The target is an acyl-CoA thioesterase from Burkholderiales.

Target sequence: MISSDHPFDQAILLVPAESGTYSGHTSEHYWNAISPFGGTTVATLLQAMLQHPHRLGDPLSMTVNFAGPIRQGEFTVQATVARSGRSTQHWQMEIRQAGDEQPVVTGTAVFAVRRDTWSDTEATLPDAAPPTALARYEPPTKVPFLQMYDMRYADCDPLAGGADSTTQCWISDVPPRRLDFPSIAAYCDSFVPRLFVRKGGARPISTVTLSINFHVDSAALAQQHGRHAFGKARANAFNGGYYDQEGQLWAEDGTLLATTHQLVWFRE

Starting nanobody, numbered sequentially along its chain: QLQLVESGGGLVQAGGSLRLSCTASGSTIWMGWFRQGPGKEREFVAVIYTLFGITYYVDSVKGRFTISRDNAKNTLYLQMNSLKSEDTAVYYCAAQGEGEIYDDYWGKGTRVTVSS

Predicted starting complex, target first:
């Protein structure tokens, strides 16, 4: 069910255009410090494939490269089926803006039809207080996209600083919105930057690449009644002006929604 | 190619003040100050983001230093008050231009010496 009035639905809205492309636009609600919140960029790319007439199955994986800055205004999404088989489908995606000779975003994705077969999940939801027992985090800055999420940290002050980069956080949309594939994709980019956790405050950063593995199909998502996702994230390394982040997202009932990884440029 | 020119460094007694300036040759998405003290690694001091004017400071300078920007002149300032001997360093202006999101540009630095 899609609500045309919700700011997130408006932010990822795509209008068909020439030659199998789509027209989209940046959203003032989902702006970050220097560019659009990357989560809406990723969710918009995913939406292009979800609404494409040749789509096969549900999202399995995607990788997005933030090659250049997205300027405020309109942009063009190209999403192309590179190969389609019986049960899997491979995509290539780009975002371009007028005045740029090169794409500002590139990416790939795989869609699949999941089978009814042996299944097991080793990554269990961490033991943490429920969202109703935690206060909504008030970020110290007024970056617009942070106002569009209700984040409740279970384990720490995300900006306290220290030797451990791990955070645990409940996240939901503001206003409330159902959990779907685009919201999962956006949540995968919603974690506080690992460098901020370690240094106790913001520094210049830019995401280089983000990958998502989806661990649910549309049938599994249709059974989700809660609006919150639980995110756990940490860095493995800060090295040479780059760090990584690995993350896991669960639904309120403990269902693993996604695992995700990103690489981030930083100046310290 | 973004160019950055600092000025305003000098010798000052502890407890005193200085104001550093940095002029950029073009548009930036953020500008900031970093410093390198004797025998130390370069460290972050403060940053200001162009679009919303959001600022961040390292804890050791909060309440004493103020970063600001004159958007019309593409000029960054660092007002340094209540200076301490540990503030002695070469102060570098750095910025990221609108055309590149993984590279930044640096000035040549301006020396600040705080004497006791």
């Amino acid at each position: 069910m899609i609500s045309s009035d919700h700011p997130f639905d408006q932010a990822i809205l795509l209008v068909p255009a020439e030659s199998g492309t789509y027209s989209g636009h940046t959203s003032e609600h989902y702006w970050n410090a220097i560019s659009p919140f990357g989560g809406t960029t990723v969710a918009t790319l995913l939406q292009a494939m979800l609404q494409h007439p040749h789509r096969l199955g549900d999202p399995l994986s995607m990788t997005v490269n933030f090659a250049g800055p997205i300027r405020q205004g309109e942009f063009t999404v190209q999403a192309t089926v590179a190969r389609s088989g019986r049960s899997t489908q491979h995509w290539q995606m780009e975002i371009r803006q007028a005045g740029d000779e090169q794409p500002v975003v590139t990416g790939t994705a795989v869609f699949a039809v999941r089978r009814d077969t042996w299944s097991d999940t080793e990554a269990t939801l961490p033991d943490a207080a429920p969202p109703t027992a935690l206060a909504r985090y008030e970020p110290p800055t007024k970056v617009p996209f942070l106002q569009m999420y209700d984040m409740r940290y279970a384990d720490c002050d995300p900006l306290a600083g220290g030797a451990d980069s791990t955070t645990q956080c409940w996240i939901s949309d503001v206003p409330p919105r159902r959990l779907d594939f685009p919201s999962i994709a956006a949540y995968c980019d919603s974690f506080v930057p690992r460098l901020f956790v370690r240094k106790g405050g913001a520094r210049p950063i830019s995401t280089v690449t983000l990958s998502i593995n989806f661990h649910v199909d549309s049938a599994a998502l249709a059974q989700q009644h809660g609006r919150h996702a639980f995110g756990k994230a940490r860095a493995n390394a800060f090295n040479g002006g780059y760090y990584d982040q690995e993350g896991q997202l669960w639904a309120e009932d403990g269902t693993l929604l996604a695992t995700t990884h990103q690489l981030v440029w930083f100046r310290e | 190619q973004l160019q950055l020119v600092e000025s305003g460094g000098g010798l000052v007694q502890a407890g005193g003040s200085l104001r550093l300036s940095c002029t950029a040759s073009g548009s930036t998405i953020w500008m900031g100050w970093f410093r390198q003290g004797p025998g130390k690694e370069r460290e972050f001091v403060a940053v200001i983001y162009t679009l919303f004017g959001i600022t961040y400071y390292v804890d050791s300078v909060k309440g004493r230093f103020t970063i600001s920007r004159d958007n019309a002149k593409n000029t960054l300032y660092l007002q340094m008050n209540s200076l301490k001997s540990e503030d002695t360093a070469v102060y570098y202006c750095a910025a990221q231009g609108e055309g590149e999101i993984y590279d930044d540009y640096w000035g040549k630095g301006t020396r600040v010496t705080v004497s006791s």

All structures and binding outcomes here are predicted by computation, not measured.

## Design 1: F52S and D104Q

The starting nanobody is the first incumbent, or best design so far. Its Phe52 rests against target Trp31 and Pro144, while its Asp104 touches target Trp265 and forms a salt bridge with Arg267. Is there any binding penalty from F52S with D104Q?

Yes, a large penalty is predicted, and the incumbent stays. The variant cannot be placed reliably on the target. Losing a hydrophobic contact, a charge pair or both could be responsible, but the paired mutations cannot be judged separately.

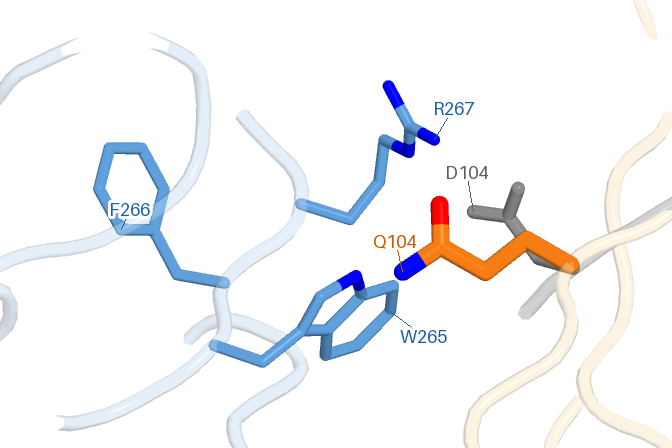
D104Q is laid onto the incumbent's pose near target Trp265 and Arg267, with the old side chain gray, the new one orange and target residues blue. In every panel, a dashed line is a polar contact in that particular model; only those that persist from model to model count as bonds in the text.

## Design 2: Y49L

Binder Tyr49 lies against target Ala33 and Ile34. Should you expect Y49L to boost binding?

No, expect a steep decline, so Tyr49 is kept. No dependable complex emerges. Leucine is hydrophobic but shorter and branched, so this patch may need the broad face of a ring.

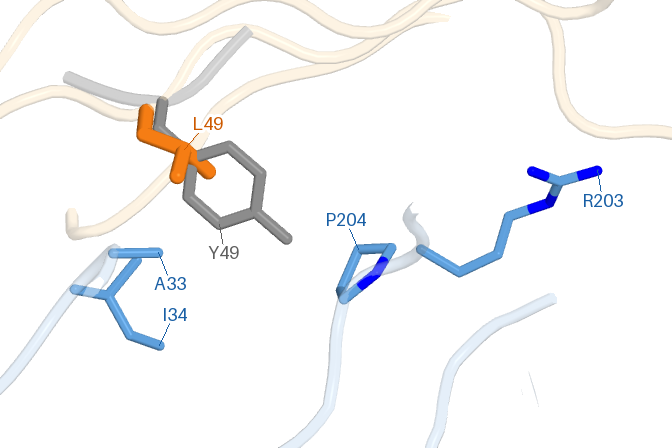
Y49L is shown with target Ala33, Ile34, Arg203 and Pro204.

## Design 3: Y102V

Binder Tyr102 sits among target Phe66, Ser206, Thr207, Val208 and Trp265. Its side chain hydrogen-bonds to the backbones of Phe66 and Thr207, and its own backbone bonds to Trp265. Does Y102V leave binding unchanged?

No, predicted binding drops sharply, and the incumbent stands. The variant's position on the target is uncertain. Valine is probably too short to fill this site, and its side chain cannot form hydrogen bonds.

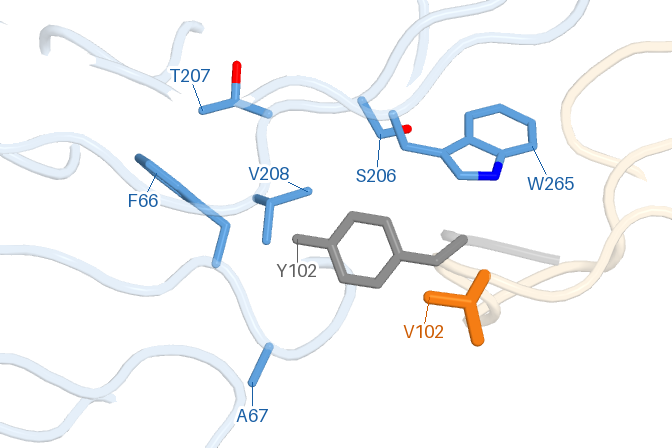
Y102V is overlaid on the incumbent's pose among target Phe66, Thr207, Val208 and Trp265.

## Design 4: Y102L

A longer aliphatic side chain now replaces binder Tyr102, which links the target strands carrying Phe66 and Thr207. In which direction, if any, does Y102L move binding?

Downward: modelled binding deteriorates greatly, and the mutation is dropped. Again there is no trustworthy pose. Leucine's extra bulk brings no rescue, suggesting that the site needs a flat ring, hydrogen bonding or both.

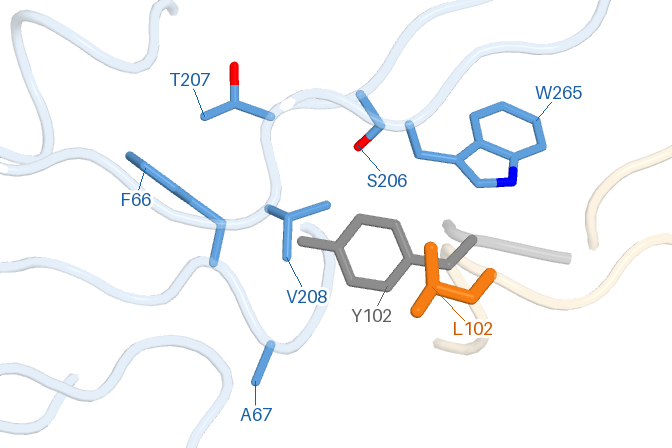
Y102L appears with target Phe66, Ser206, Thr207 and Trp265.

## Design 5: D104Y

Binder Asp104 contacts target Trp265 and pairs with the positive charge of Arg267. Is the D104Y variant predicted to bind more strongly?

No, it is predicted to bind far more weakly, so Asp104 remains. The new contacts cannot be assigned with confidence. Tyrosine, like glutamine in Design 1, removes the negative charge, which points to the salt bridge as important, although its bulk may also hurt.

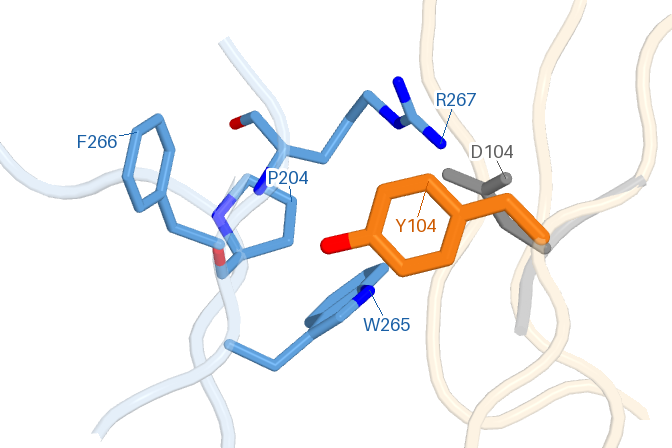
D104Y is superimposed on the incumbent's pose beside target Pro204, Trp265 and Arg267.

## Design 6: Q96W

Binder Gln96 only grazes target Ile34, Ser206 and Trp265. Does Q96W carry any binding penalty?

Yes, the computed penalty is severe, and the incumbent holds. No convincing bound arrangement is found. Light contact need not mean spare room, and tryptophan may crowd the neighbouring interface residues.

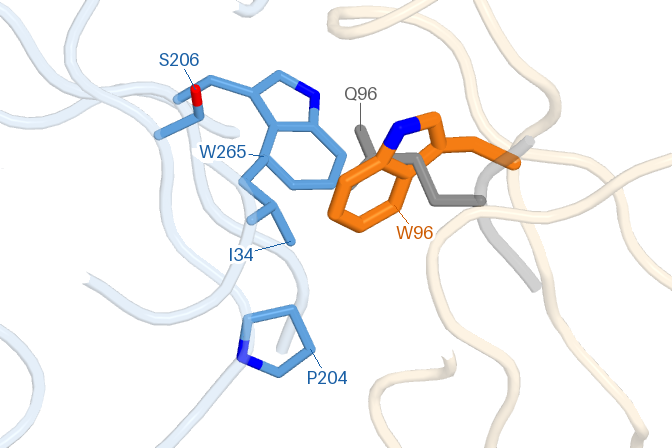
Q96W is drawn with target Ile34, Pro204, Ser206 and Trp265.

## Design 7: F52L and I101L

Binder Phe52 touches target Trp31 and Pro144. Binder Ile101 meets the target loop at Gly68 and Pro69, and its backbone hydrogen-bonds to Ser206. Should you expect F52L with I101L to boost binding?

Yes, a boost is predicted, and this design becomes the incumbent. Both leucines preserve the earlier contacts, and Leu101 also reaches target Phe66. Its different branching may improve the fit, but neither mutation can be credited alone.

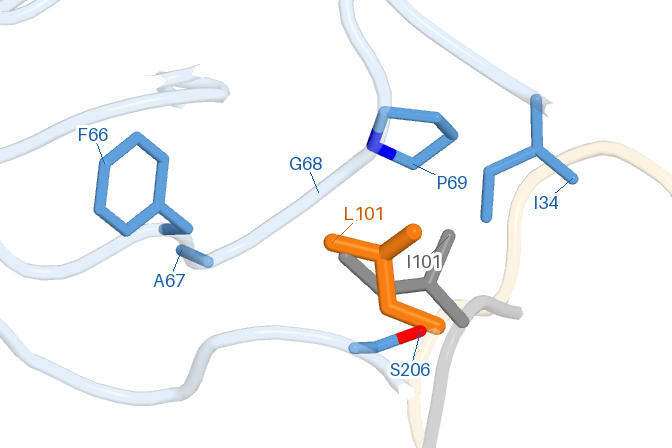
I101L is shown beside target Phe66, Gly68, Pro69 and Ser206.

## Design 8: Y49F

Binder Tyr49 covers target Ala33 and Ile34, and phenylalanine differs only in lacking the hydroxyl. Does Y49F leave binding unchanged?

No, predicted binding goes up, and the mutation is carried forward. Phe49 keeps both contacts and adds target Pro204, while binder Tyr102 stops packing against target Phe66. These nonpolar surroundings probably suit a ring with no polar group to bury.

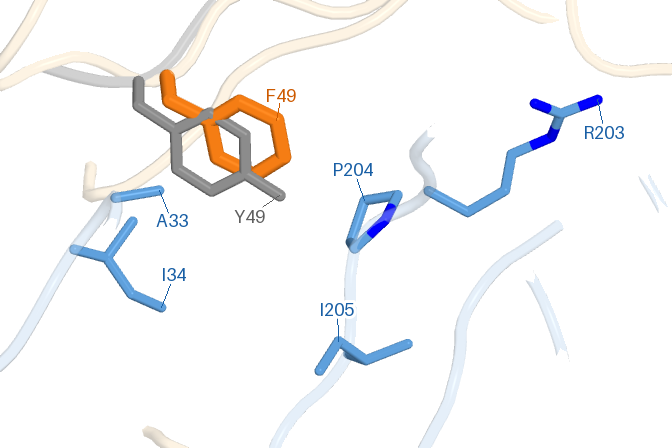
Y49F appears alongside target Ala33, Ile34 and Pro204.

## Design 9: Y102H

In the incumbent, Tyr102 lies against target Ser206, Val208 and Trp265 and hydrogen-bonds to the backbones of Phe66 and Thr207. Which way, if at all, does Y102H shift binding?

Neither way: modelled binding is about the same, so the incumbent keeps tyrosine. His102 retains those hydrogen bonds and adds one to target Ser206. Binder Leu101 loses its backbone bond to that serine, although it and binder Trp30 gain packing. A polar ring seems an adequate substitute, with gains and losses perhaps cancelling.

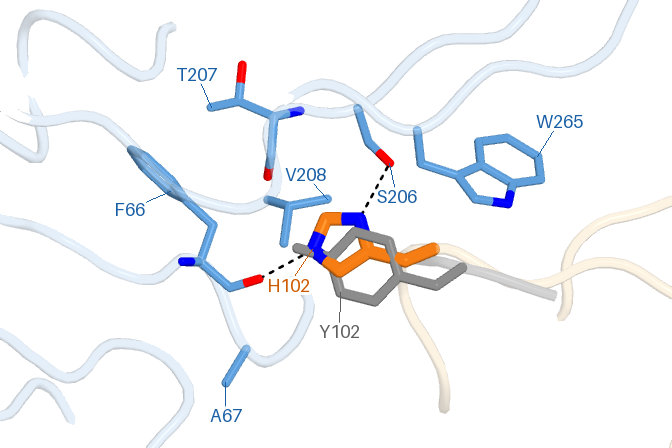
Y102H is drawn among target Phe66, Ser206, Thr207 and Trp265.

## Design 10: Y102L

Binder Tyr102 still bonds to the target backbone at Phe66 and Thr207, now in a nanobody carrying Phe49, Leu52 and Leu101. Is Y102L predicted to strengthen binding in this setting?

No, much weaker binding is predicted, and the incumbent is retained. As in Design 4, the pose is unreliable. Improvements elsewhere apparently cannot make up for losing a hydrogen-bonding ring here.

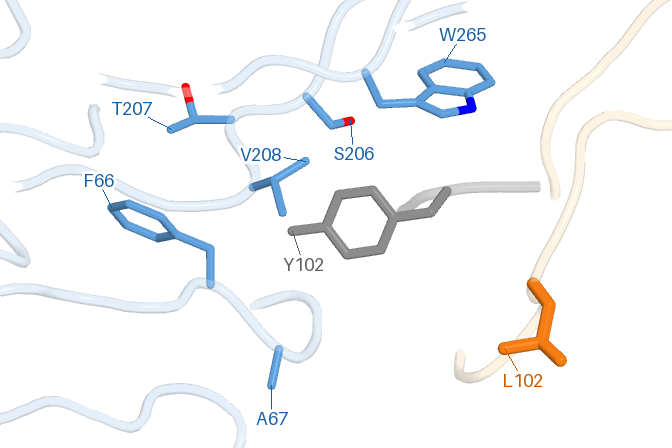
Y102L is laid onto the incumbent's pose near target Phe66, Thr207, Val208 and Trp265.

## Design 11: Q96L

In the incumbent, Gln96 rests against target Trp265. Is there any binding penalty from Q96L?

Yes, a penalty is predicted, so Gln96 stays. Leu96 loses that contact and only brushes target Ile34. Nearby packing shifts: binder Trp30 trades target Arg267 for Trp265, binder Phe49 loses target Pro204, and binder Leu101 gains target Phe66. Together with Q96W, this suggests that a slender polar side chain fits better than a hydrophobic one.

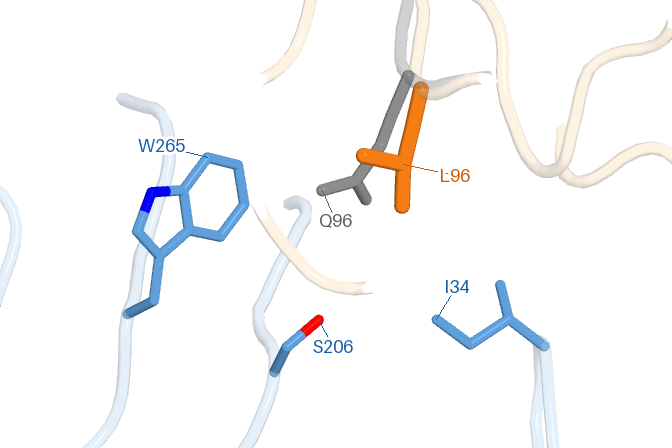
Q96L is shown with target Ile34, Ser206 and Trp265.

## Design 12: F49M

Binder Phe49 spans target Ala33, Ile34 and Pro204. Should you expect a boost from F49M?

No, expect a large decline in binding, which leaves the incumbent in place. Met49 reaches only Ile34, and binder Leu101 loses its backbone hydrogen bond to target Ser206. With leucine also faring badly here, an aromatic shape appears to matter beyond hydrophobicity alone.

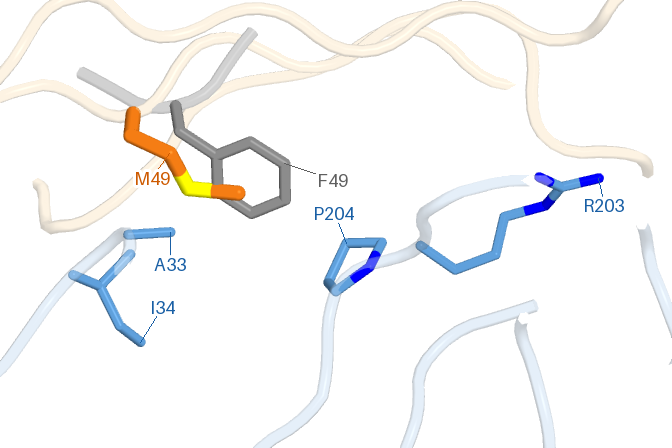
F49M is pictured beside target Ala33, Ile34 and Pro204.

## Design 13: I29N

Binder Ile29 leans on Ile34 in a target loop. Does I29N leave binding unchanged?

No, computed binding rises, making this the new incumbent. Asn29 still touches Ile34. Binder Leu101 gains packing with target Ser206 and binder Tyr102 with target Phe66, while binder Phe49 loses target Pro204. The contact at position 29 does not explain the gain, though a small resettling of the interface might.

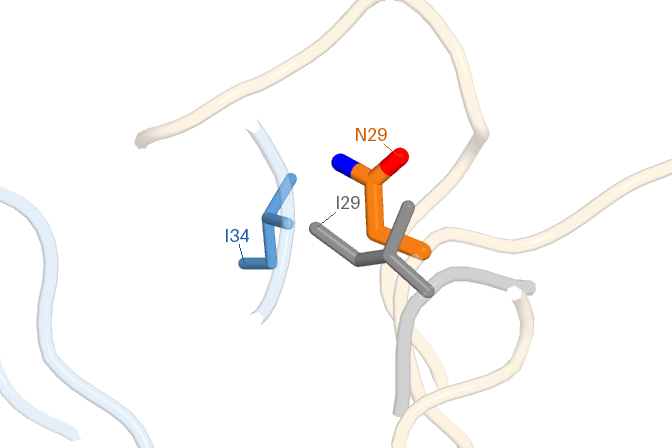
I29N is shown next to target Ile34.

## Design 14: Y102H

With Asn29 in place, binder Tyr102 contacts target Phe66, Ser206, Thr207, Val208 and Trp265, with its hydrogen bonds intact. In which direction, if any, does Y102H now move binding?

Upward: predicted binding improves, and His102 joins the incumbent. It gives up Phe66 and its packing against Thr207, but keeps the hydrogen bonds to Thr207 and Trp265 and adds one to Ser206. Binder Trp30 also gains target Trp265. Unlike in Design 9, binder Leu101 keeps its backbone bond to Ser206, which may be why a previously neutral mutation now helps.

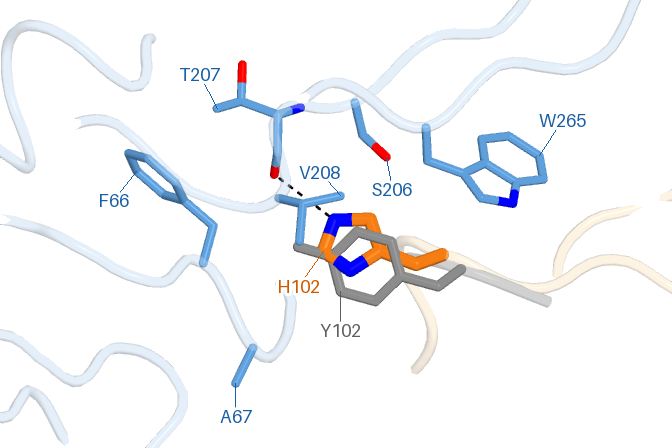
Y102H appears among target Phe66, Ser206, Thr207, Val208 and Trp265.

## Design 15: G99A

Binder Gly99 makes only glancing contact with target Pro69. Is the G99A variant predicted to bind more strongly?

No, its predicted binding is comparable, so Gly99 is kept. Ala99 likewise just skims Pro69, so its methyl group probably adds little. Binder Arg42 no longer sits close to the similarly charged target Arg267, but this brings no evident benefit.

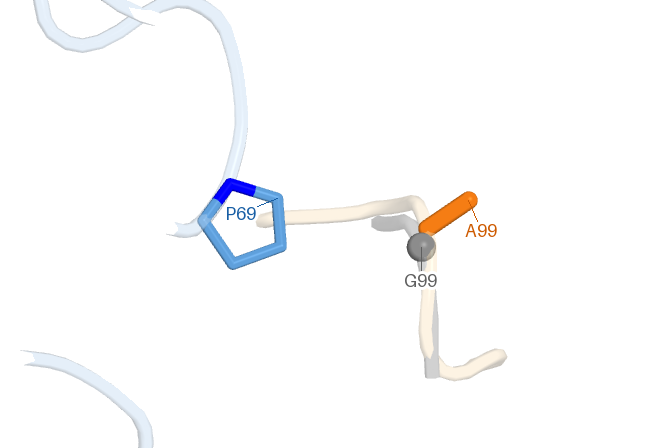
G99A is drawn beside target Pro69.

## What the target wants

Design 14 is the best overall. It carries I29N, Y49F, F52L, I101L and Y102H, has a confidently modelled interface, and is predicted to bind far better than the start.

Its sequence: QLQLVESGGGLVQAGGSLRLSCTASGSTNWMGWFRQGPGKEREFVAVIFTLLGITYYVDSVKGRFTISRDNAKNTLYLQMNSLKSEDTAVYYCAAQGEGELHDDYWGKGTRVTVSS

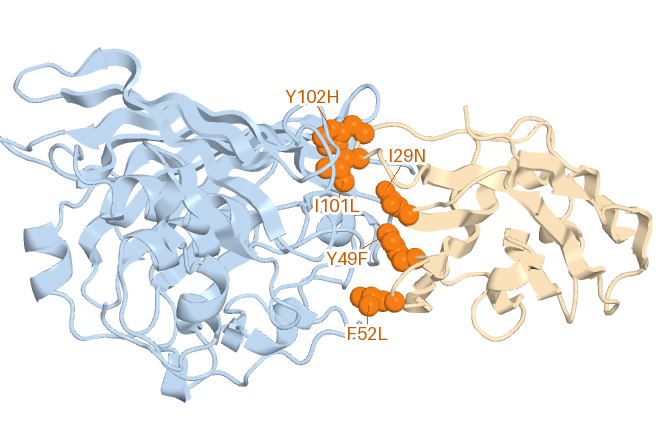
The whole final complex shows the target in pale blue and the binder in pale orange, with side chains that differ from the start as orange spheres.

The predictions favor a hydrogen-bonding ring at binder position 102, against the target strands bearing Ser206, Thr207, Val208 and Trp265. Histidine does best there once Asn29 is present. They also favor phenylalanine at 49 over target Ala33 and Ile34, aspartate at 104 opposite target Arg267, and glutamine at 96. Leucines at 52 and 101 are favored as a pair, the first meeting target Pro144 and the second Phe66, Gly68, Pro69 and Ser206.

Binder Trp30, Phe34 and Trp106 also surround target Arg267, and binder Tyr56 hydrogen-bonds to target Thr141, though no design tests these positions.

The predictions argue against aliphatic side chains at 49 or 102, bulky hydrophobic ones at 96, and giving up the negative charge at 104.